# Substitutions in a nanobody designed against zeaxanthin glucosyl transferase

The target is zeaxanthin glucosyl transferase from Cyanophyceae: MYESVNAAHSRYANLVITHAGMNTVMESLSQAVPMVAIPIAIDQPGIAARIAWTGVGKVVPLSRLGTPMLREAIIEVLTQESYQANAARSQQALQEAGGVSRAVDIIEQAISIGD

The starting nanobody, numbered sequentially along its chain, is: QVQLQESGGGLVQAGDSLRLSCAASGRTSSIHSMGWFRQAPGKEREFVAASLIVELYADSVKGRFTISRNNAKNTVYLQMNSLKPEDTAVYYCVATAGEIIRLSRRASWYNYWGQGTQVTVSS

A model of the two together, with the target as the first chain:
Amino acid sequence: MYESVNAAHSRYANLVITHAGMNTVMESLSQAVPMVAIPIAIDQPGIAARIAWTGVGKVVPLSRLGTPMLREAIIEVLTQESYQANAARSQQALQEAGGVSRAVDIIEQAISIGD
Amino acid sequence: QVQLQESGGGLVQAGDSLRLSCAASGRTSSIHSMGWFRQAPGKEREFVAASLIVELYADSVKGRFTISRNNAKNTVYLQMNSLKPEDTAVYYCVATAGEIIRLSRRASWYNYWGQGTQVTVSS
Repeated sequence: MYESVNAAHSRYANLVITHAGMNTVMESLSQAVPMVAIPIAIDQPGIAARIAWTGVGKVVPLSRLGTPMLREAIIEVLTQESYQANAARSQQALQEAGGVSRAVDIIEQAISIGD
Repeated sequence: QVQLQESGGGLVQAGDSLRLSCAASGRTSSIHSMGWFRQAPGKEREFVAASLIVELYADSVKGRFTISRNNAKNTVYLQMNSLKPEDTAVYYCVATAGEIIRLSRRASWYNYWGQGTQVTVSS
């Protein structure tokens, strides 16, 4: 797959690069911003898998991390409009759930109660 | 805490070139993206260019302006070729730093702003 020469010139491009921590992911989605995720430890691989599955970002495994791989992922997220569209859909879902603070509270309460 | 200092502005004729520089000082190891915004009299600040691993440009400057960095000097540059009167503005160097790595056209995403350097392009 080869993108056009204009890939780095997208007019509306915004992105976050993250290790897939929950708070950063939820904050980015609250602003309809897609991401490149580099999961490192603990629950981050699971959060990163959700990012890829929902299409709000590209995952770069730590074992394959290098400048060429990261550049390619950034260009893909900035130029393929599906990432922005999916981030906007996630933003709407967060708003319907009561916002980032509410969504984080629900998750934290469930963790505290669940045991 | 990061300080940004622009230089290289001035008065030029349409068609001329200028190169802006911006040196960062302070806690520069936490800097990620650097870039340029500009503000013409009576207008809102507008995005010009930004650099992280890739470079973003506003459509109005694409092909004429080139952003580059010297990480050893913590300095970002804006090479401005084929200048037009509508490029007249105060040019601000911007940077973002901290835990979240961002690349954005949104002014609110940049923590640090220089004082600006005036570029005036006469016809």

Every structure and binding outcome here comes from computation rather than experiment.

## I to E at position 53, R to Q at position 106

Is this mutant going to bind the target worse? No, about equally, the prediction says. In the binder's CDR2 loop, E53 still rests on the target's helical L70 and I74 but lets go of R71. In CDR3, Q106 hydrogen-bonds to target N14 instead of the Q31 backbone. The starting design remains the baseline.

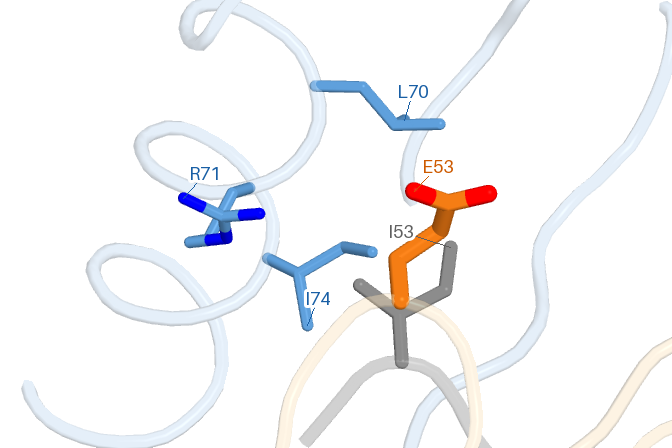
I to E at position 53, with the old side chain gray, the new one orange and target L70, R71 and I74 blue. Only one of the repeated predictions is pictured each time, with dashes for its possible hydrogen bonds; the text follows the consensus of the predictions, so the two can differ.

## L to F at positions 56 and 103

Are two phenylalanines worth it? Probably not; binding is predicted to fall. Binder L56 only grazes the target, while L103 pairs backbones with target L15 and lies against it. The mutant has no reliable placement, so the cause is unclear.

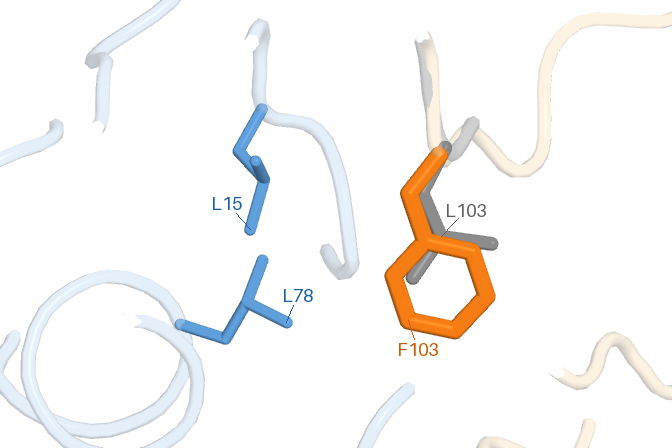
L to F at position 103, with target L15 and L78.

## I to M at position 53, D to A at position 59

Does this mutant bind more tightly than the baseline? No, just as tightly in the prediction. The binder shifts, and M53 keeps target L70 and I74, reaches T67 and hydrogen-bonds to R71 through its backbone. Neither residue at 59 makes lasting contact. The baseline stays.

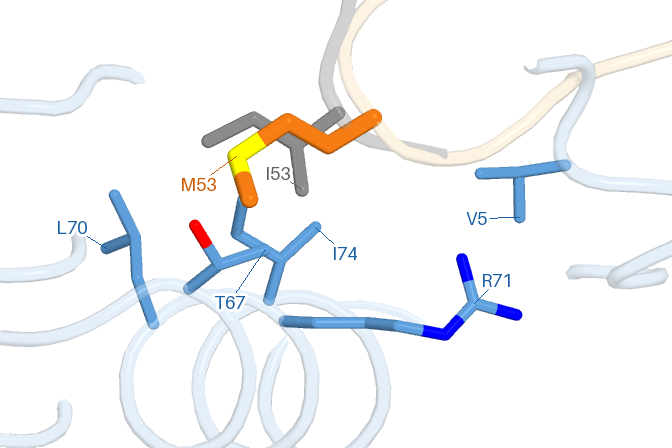
I to M at position 53, with target T67, L70, R71 and I74.

## I to V at position 101, S to R at position 104

Will this pair weaken binding? Yes, the predicted loss is large. In the baseline, I101 pairs backbones with target I17, and S104 hydrogen-bonds to target N14. The mutant cannot be placed confidently; arginine may be too big for serine's spot.

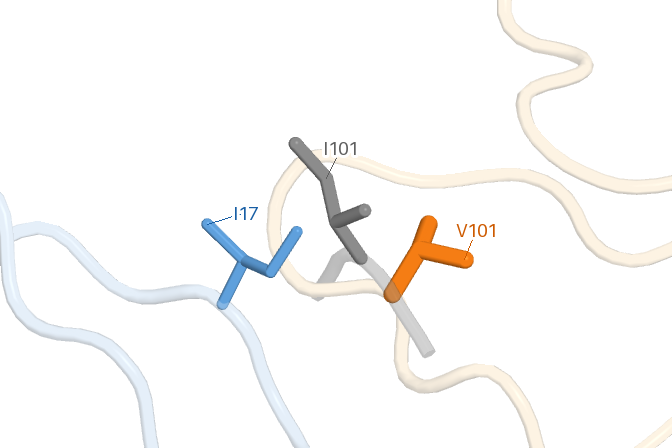
I to V at position 101, laid onto the baseline's pose beside target I17.

## I to V at position 100, R to T at position 105

Are these substitutions worth making? Probably, yes. A gain in binding is predicted. V100 keeps target T24 and adds V16. R105 lay along the target's S10 to Y12 loop, whereas T105 settles against A13, hydrogen-bonding to its backbone through both side chain and backbone. A short residue may let the two chains pair more closely, though either substitution could be responsible. This mutant becomes the baseline.

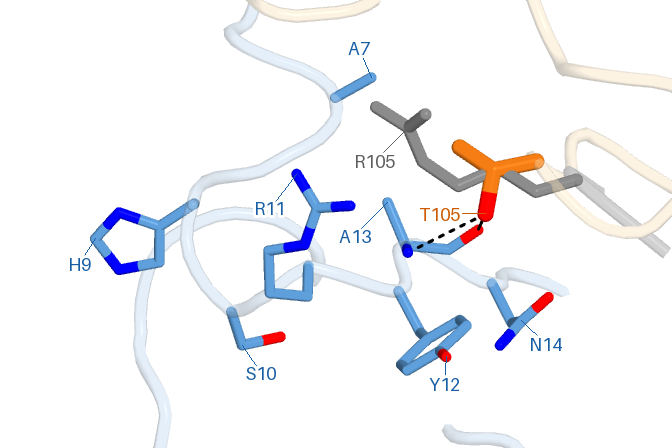
R to T at position 105, with the target loop from S10 to A13.

## V to N at position 54, E to K at position 55

Does this mutant hold the target more tightly? No, less tightly, by prediction. V54 sits against target V5, I74 and I75, while E55 only brushes S4 and V5. No dependable pose emerges, but polar asparagine plausibly suits that greasy patch poorly.

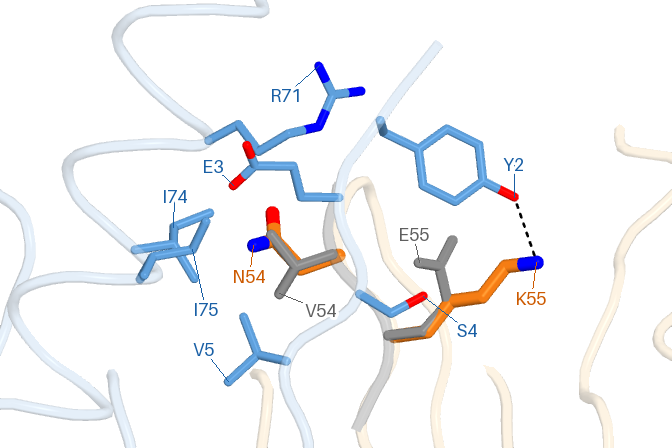
V to N at position 54 and E to K at position 55, with target V5, I74 and I75.

## S to F at position 104, T to K at position 105

Is binding going to suffer here? Yes, it is predicted to be far worse. Two small residues that hydrogen-bond to target N14 and A13 give way to large ones. Crowding is a reasonable guess, although the mutant's position is uncertain.

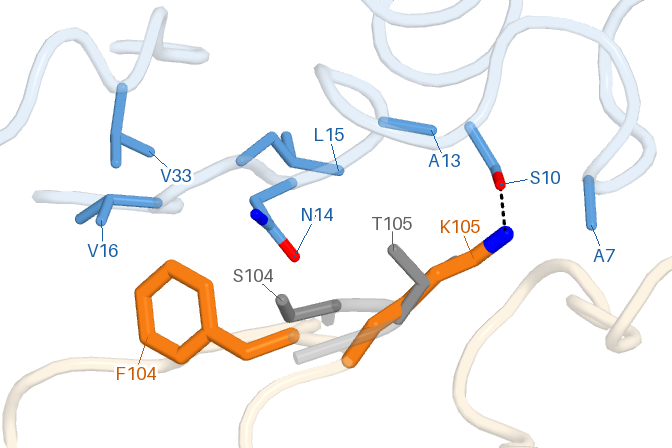
S to F at position 104 and T to K at position 105, with target A13 and N14.

## V to P at position 100, S to A at position 104

Is this pair worth having? Not for binding; no change is expected. P100 touches target V16 and T24, as valine does. A104 rests on N14 without serine's hydrogen bond, while the binder's T105 backbone gains one to N14. The serine hydroxyl looks dispensable here, and the baseline stays.

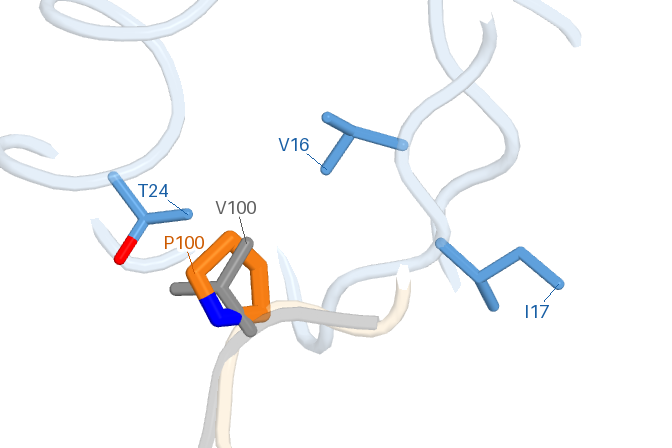
V to P at position 100, with target V16 and T24.

## L to I at position 103, T to R at position 105

Does this mutant outdo the baseline? No, it is predicted to bind less tightly. Both replaced residues pair backbones with the target, L103 with L15 and T105 with A13. Without a trustworthy pose, neither substitution can be singled out.

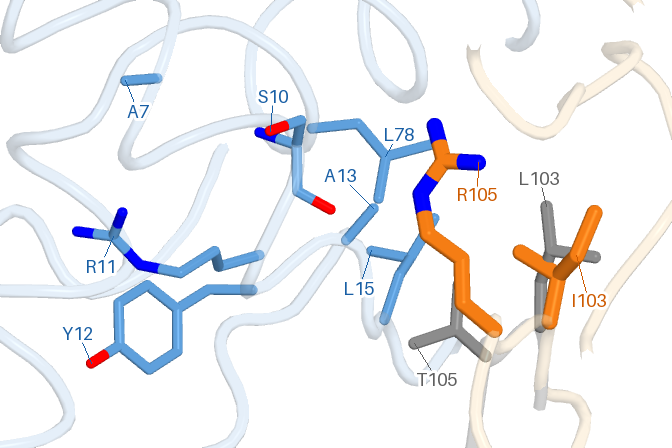
L to I at position 103 and T to R at position 105, with target A13 and L15.

## I to W at position 53, S to L at position 104

Will these larger residues bind worse? Yes, much worse in the prediction. I53 fits against target L70, R71 and I74, and S104 bonds to N14. The mutant finds no convincing placement, and added bulk at either site could be why.

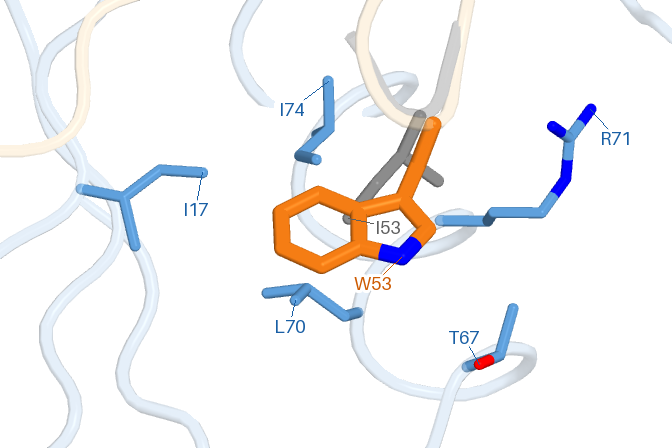
I to W at position 53, with target L70, R71 and I74.

## Y to Q at position 57, I to K at position 101

Do these substitutions pay off? Probably, yes; stronger binding is predicted. Y57 in CDR2 only skims the target, whereas Q57 pairs backbones with V5 in a target strand. K101 gives up isoleucine's packing on target I17 but keeps the backbone bond, suggesting that this bond matters more than the side chain. Both join the baseline.

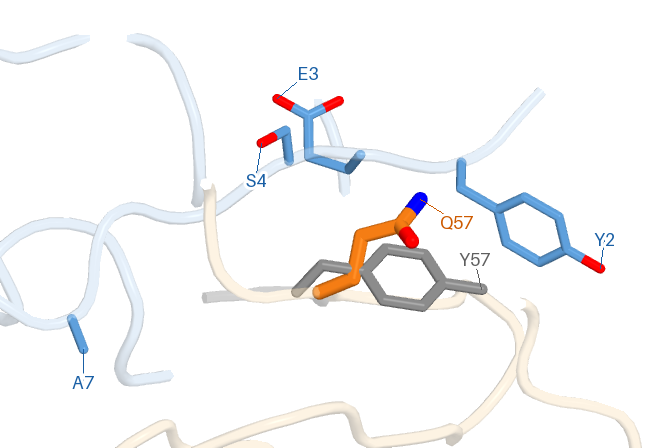
Y to Q at position 57, with target S4 and A7.

## V to E at position 54, T to L at position 105

Is the grip tighter with this mutant? No, it is predicted to be far weaker. The binder shifts: E54 touches target L70 instead of I75, and neighboring I53 loses target R71 and I74. L105 keeps the A13 backbone bond and adds V5 and S10. A charge on the hydrophobic helix face may be costly, as may leucine's bulk.

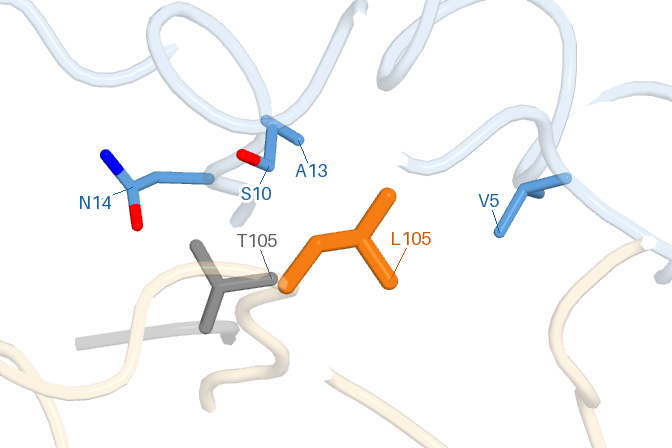
T to L at position 105, with target V5, S10 and A13.

## A to G at position 58, S to N at position 104

Is this mutant going to bind worse? Yes, a steep drop is predicted. Position 58 makes no consistent contact either way. N104 touches target N14 without serine's hydrogen bond, and binder R106 loses N14 too. Alanine was tolerated without that bond, so asparagine's size or glycine's flexibility seems a likelier cause.

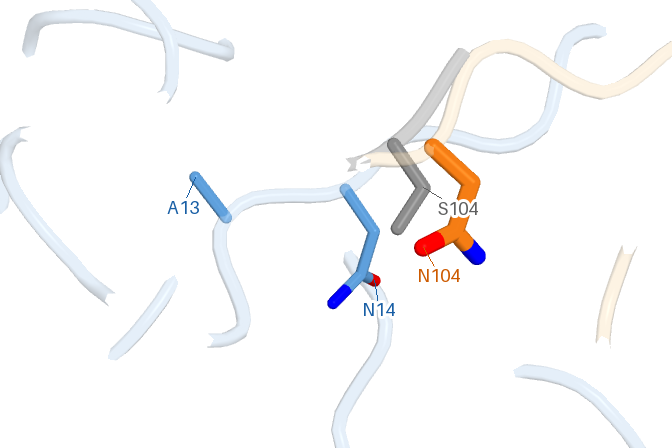
S to N at position 104, with target A13 and N14.

## I to Y at position 53, S to Q at position 104

Is this exchange worthwhile? Probably not; predicted binding declines. Y53 reaches target I17 but no longer packs against R71. Q104 keeps the N14 hydrogen bond, yet the surrounding contacts change: binder R102 gains target N14, V16 and Q31, while binder W109 loses V16 and V33. The larger side chains may disturb the fit.

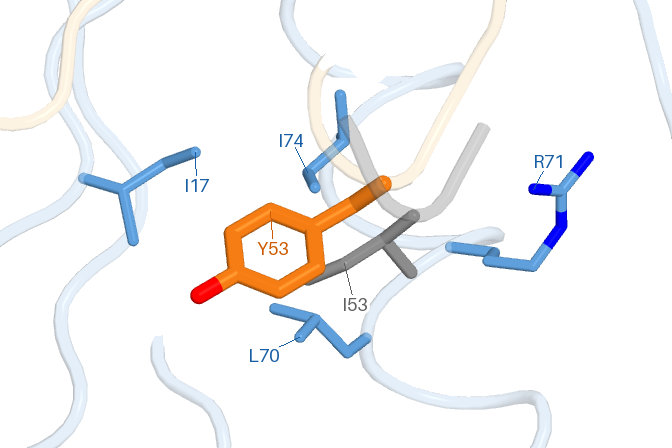
I to Y at position 53, with target I17, L70, R71 and I74.

## V to I at position 100, L to F at position 103

Does this mutant bind more tightly? No, less tightly, according to the prediction. I100 makes only glancing contact with target V16 and T24, where valine sits snugly. F103 keeps the L15 backbone bond and adds packing on L15 and L78, but those extra contacts bring no net benefit.

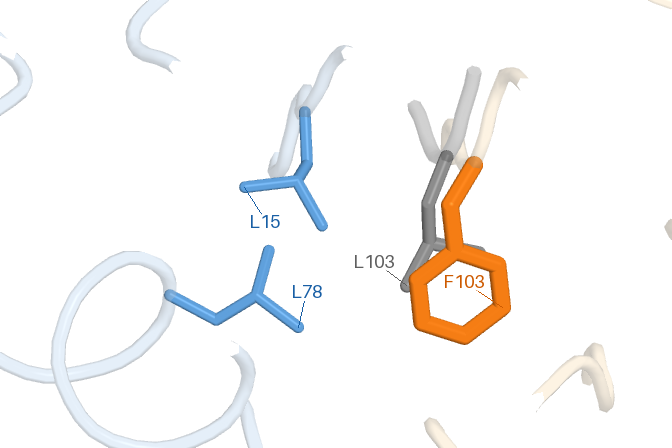
L to F at position 103, with target L15 and L78.

## Q to Y at position 57, T to R at position 105

Will restoring these starting residues weaken binding? Yes, it is predicted to. The binder moves, Y57 loses the backbone bond to target V5, and R105 trades the A13 pairing for contacts with S10 and R11. Losing both backbone links is a likely explanation.

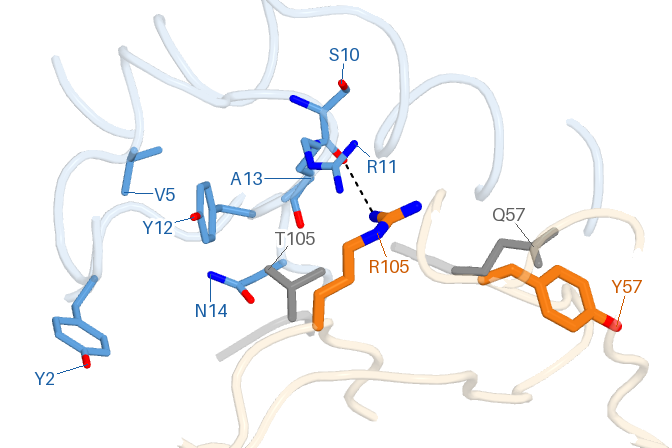
Q to Y at position 57 and T to R at position 105, with target V5, S10, R11 and A13.

## S to T at position 104, W to Y at position 109

Are these two worth taking? Probably, yes. Binding is predicted to improve. T104 still touches target N14 but hydrogen-bonds to the A13 backbone, and binder R102 gains a bond to N14. Y109 only brushes N14 and Q31, giving up tryptophan's packing on V16, Q31 and V33. The new bonds may outweigh that loss. Both substitutions are kept.

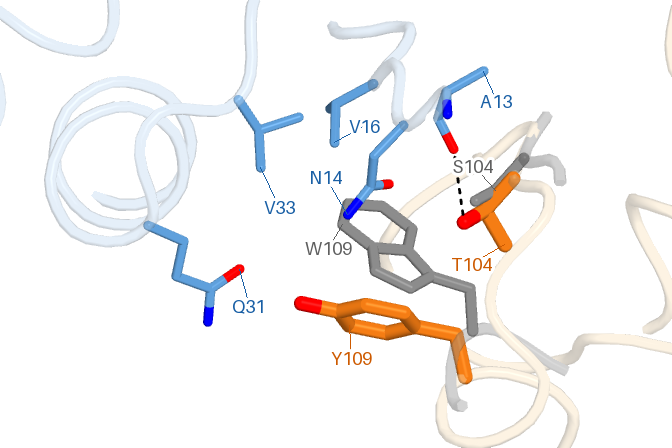
S to T at position 104 and W to Y at position 109, with target A13, N14, V16, Q31 and V33.

## What this target wants from a binder

That last mutant is the best overall, carrying Q57, V100, K101, T104, T105 and Y109. It is predicted to bind far better than the starting design, with moderate confidence in the interface.

Its sequence is: QVQLQESGGGLVQAGDSLRLSCAASGRTSSIHSMGWFRQAPGKEREFVAASLIVELQADSVKGRFTISRNNAKNTVYLQMNSLKPEDTAVYYCVATAGEVKRLTTRASYYNYWGQGTQVTVSS

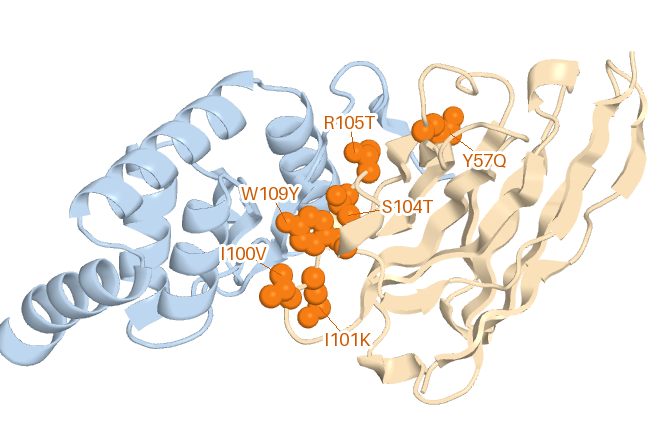
The final complex, with the target pale blue, the binder pale orange and changed side chains as orange spheres.

The predictions favor a CDR3 that runs along the target's backbone, with K101 bonded to I17, L103 to L15 and T105 to A13. They favor compact side chains there: valine or proline at 100, threonine at 105, and threonine, serine or alanine at 104. Binder R102 adds a hydrogen bond to target N14.

In CDR2, they favor moderately sized hydrophobic residues at 53 and 54 against the target helix bearing L70, I74 and I75, although 53 also tolerates glutamate. Binder E55 forms a salt bridge with target R71, and Q57 supplies a backbone bond, to A7 in the final model.

Substitutions always came in pairs, so individual effects are inferred. Still, the predictions argue against anything larger than threonine at 104 or 105, aromatics at 53, polar residues at 54, and replacing L103 with phenylalanine or isoleucine.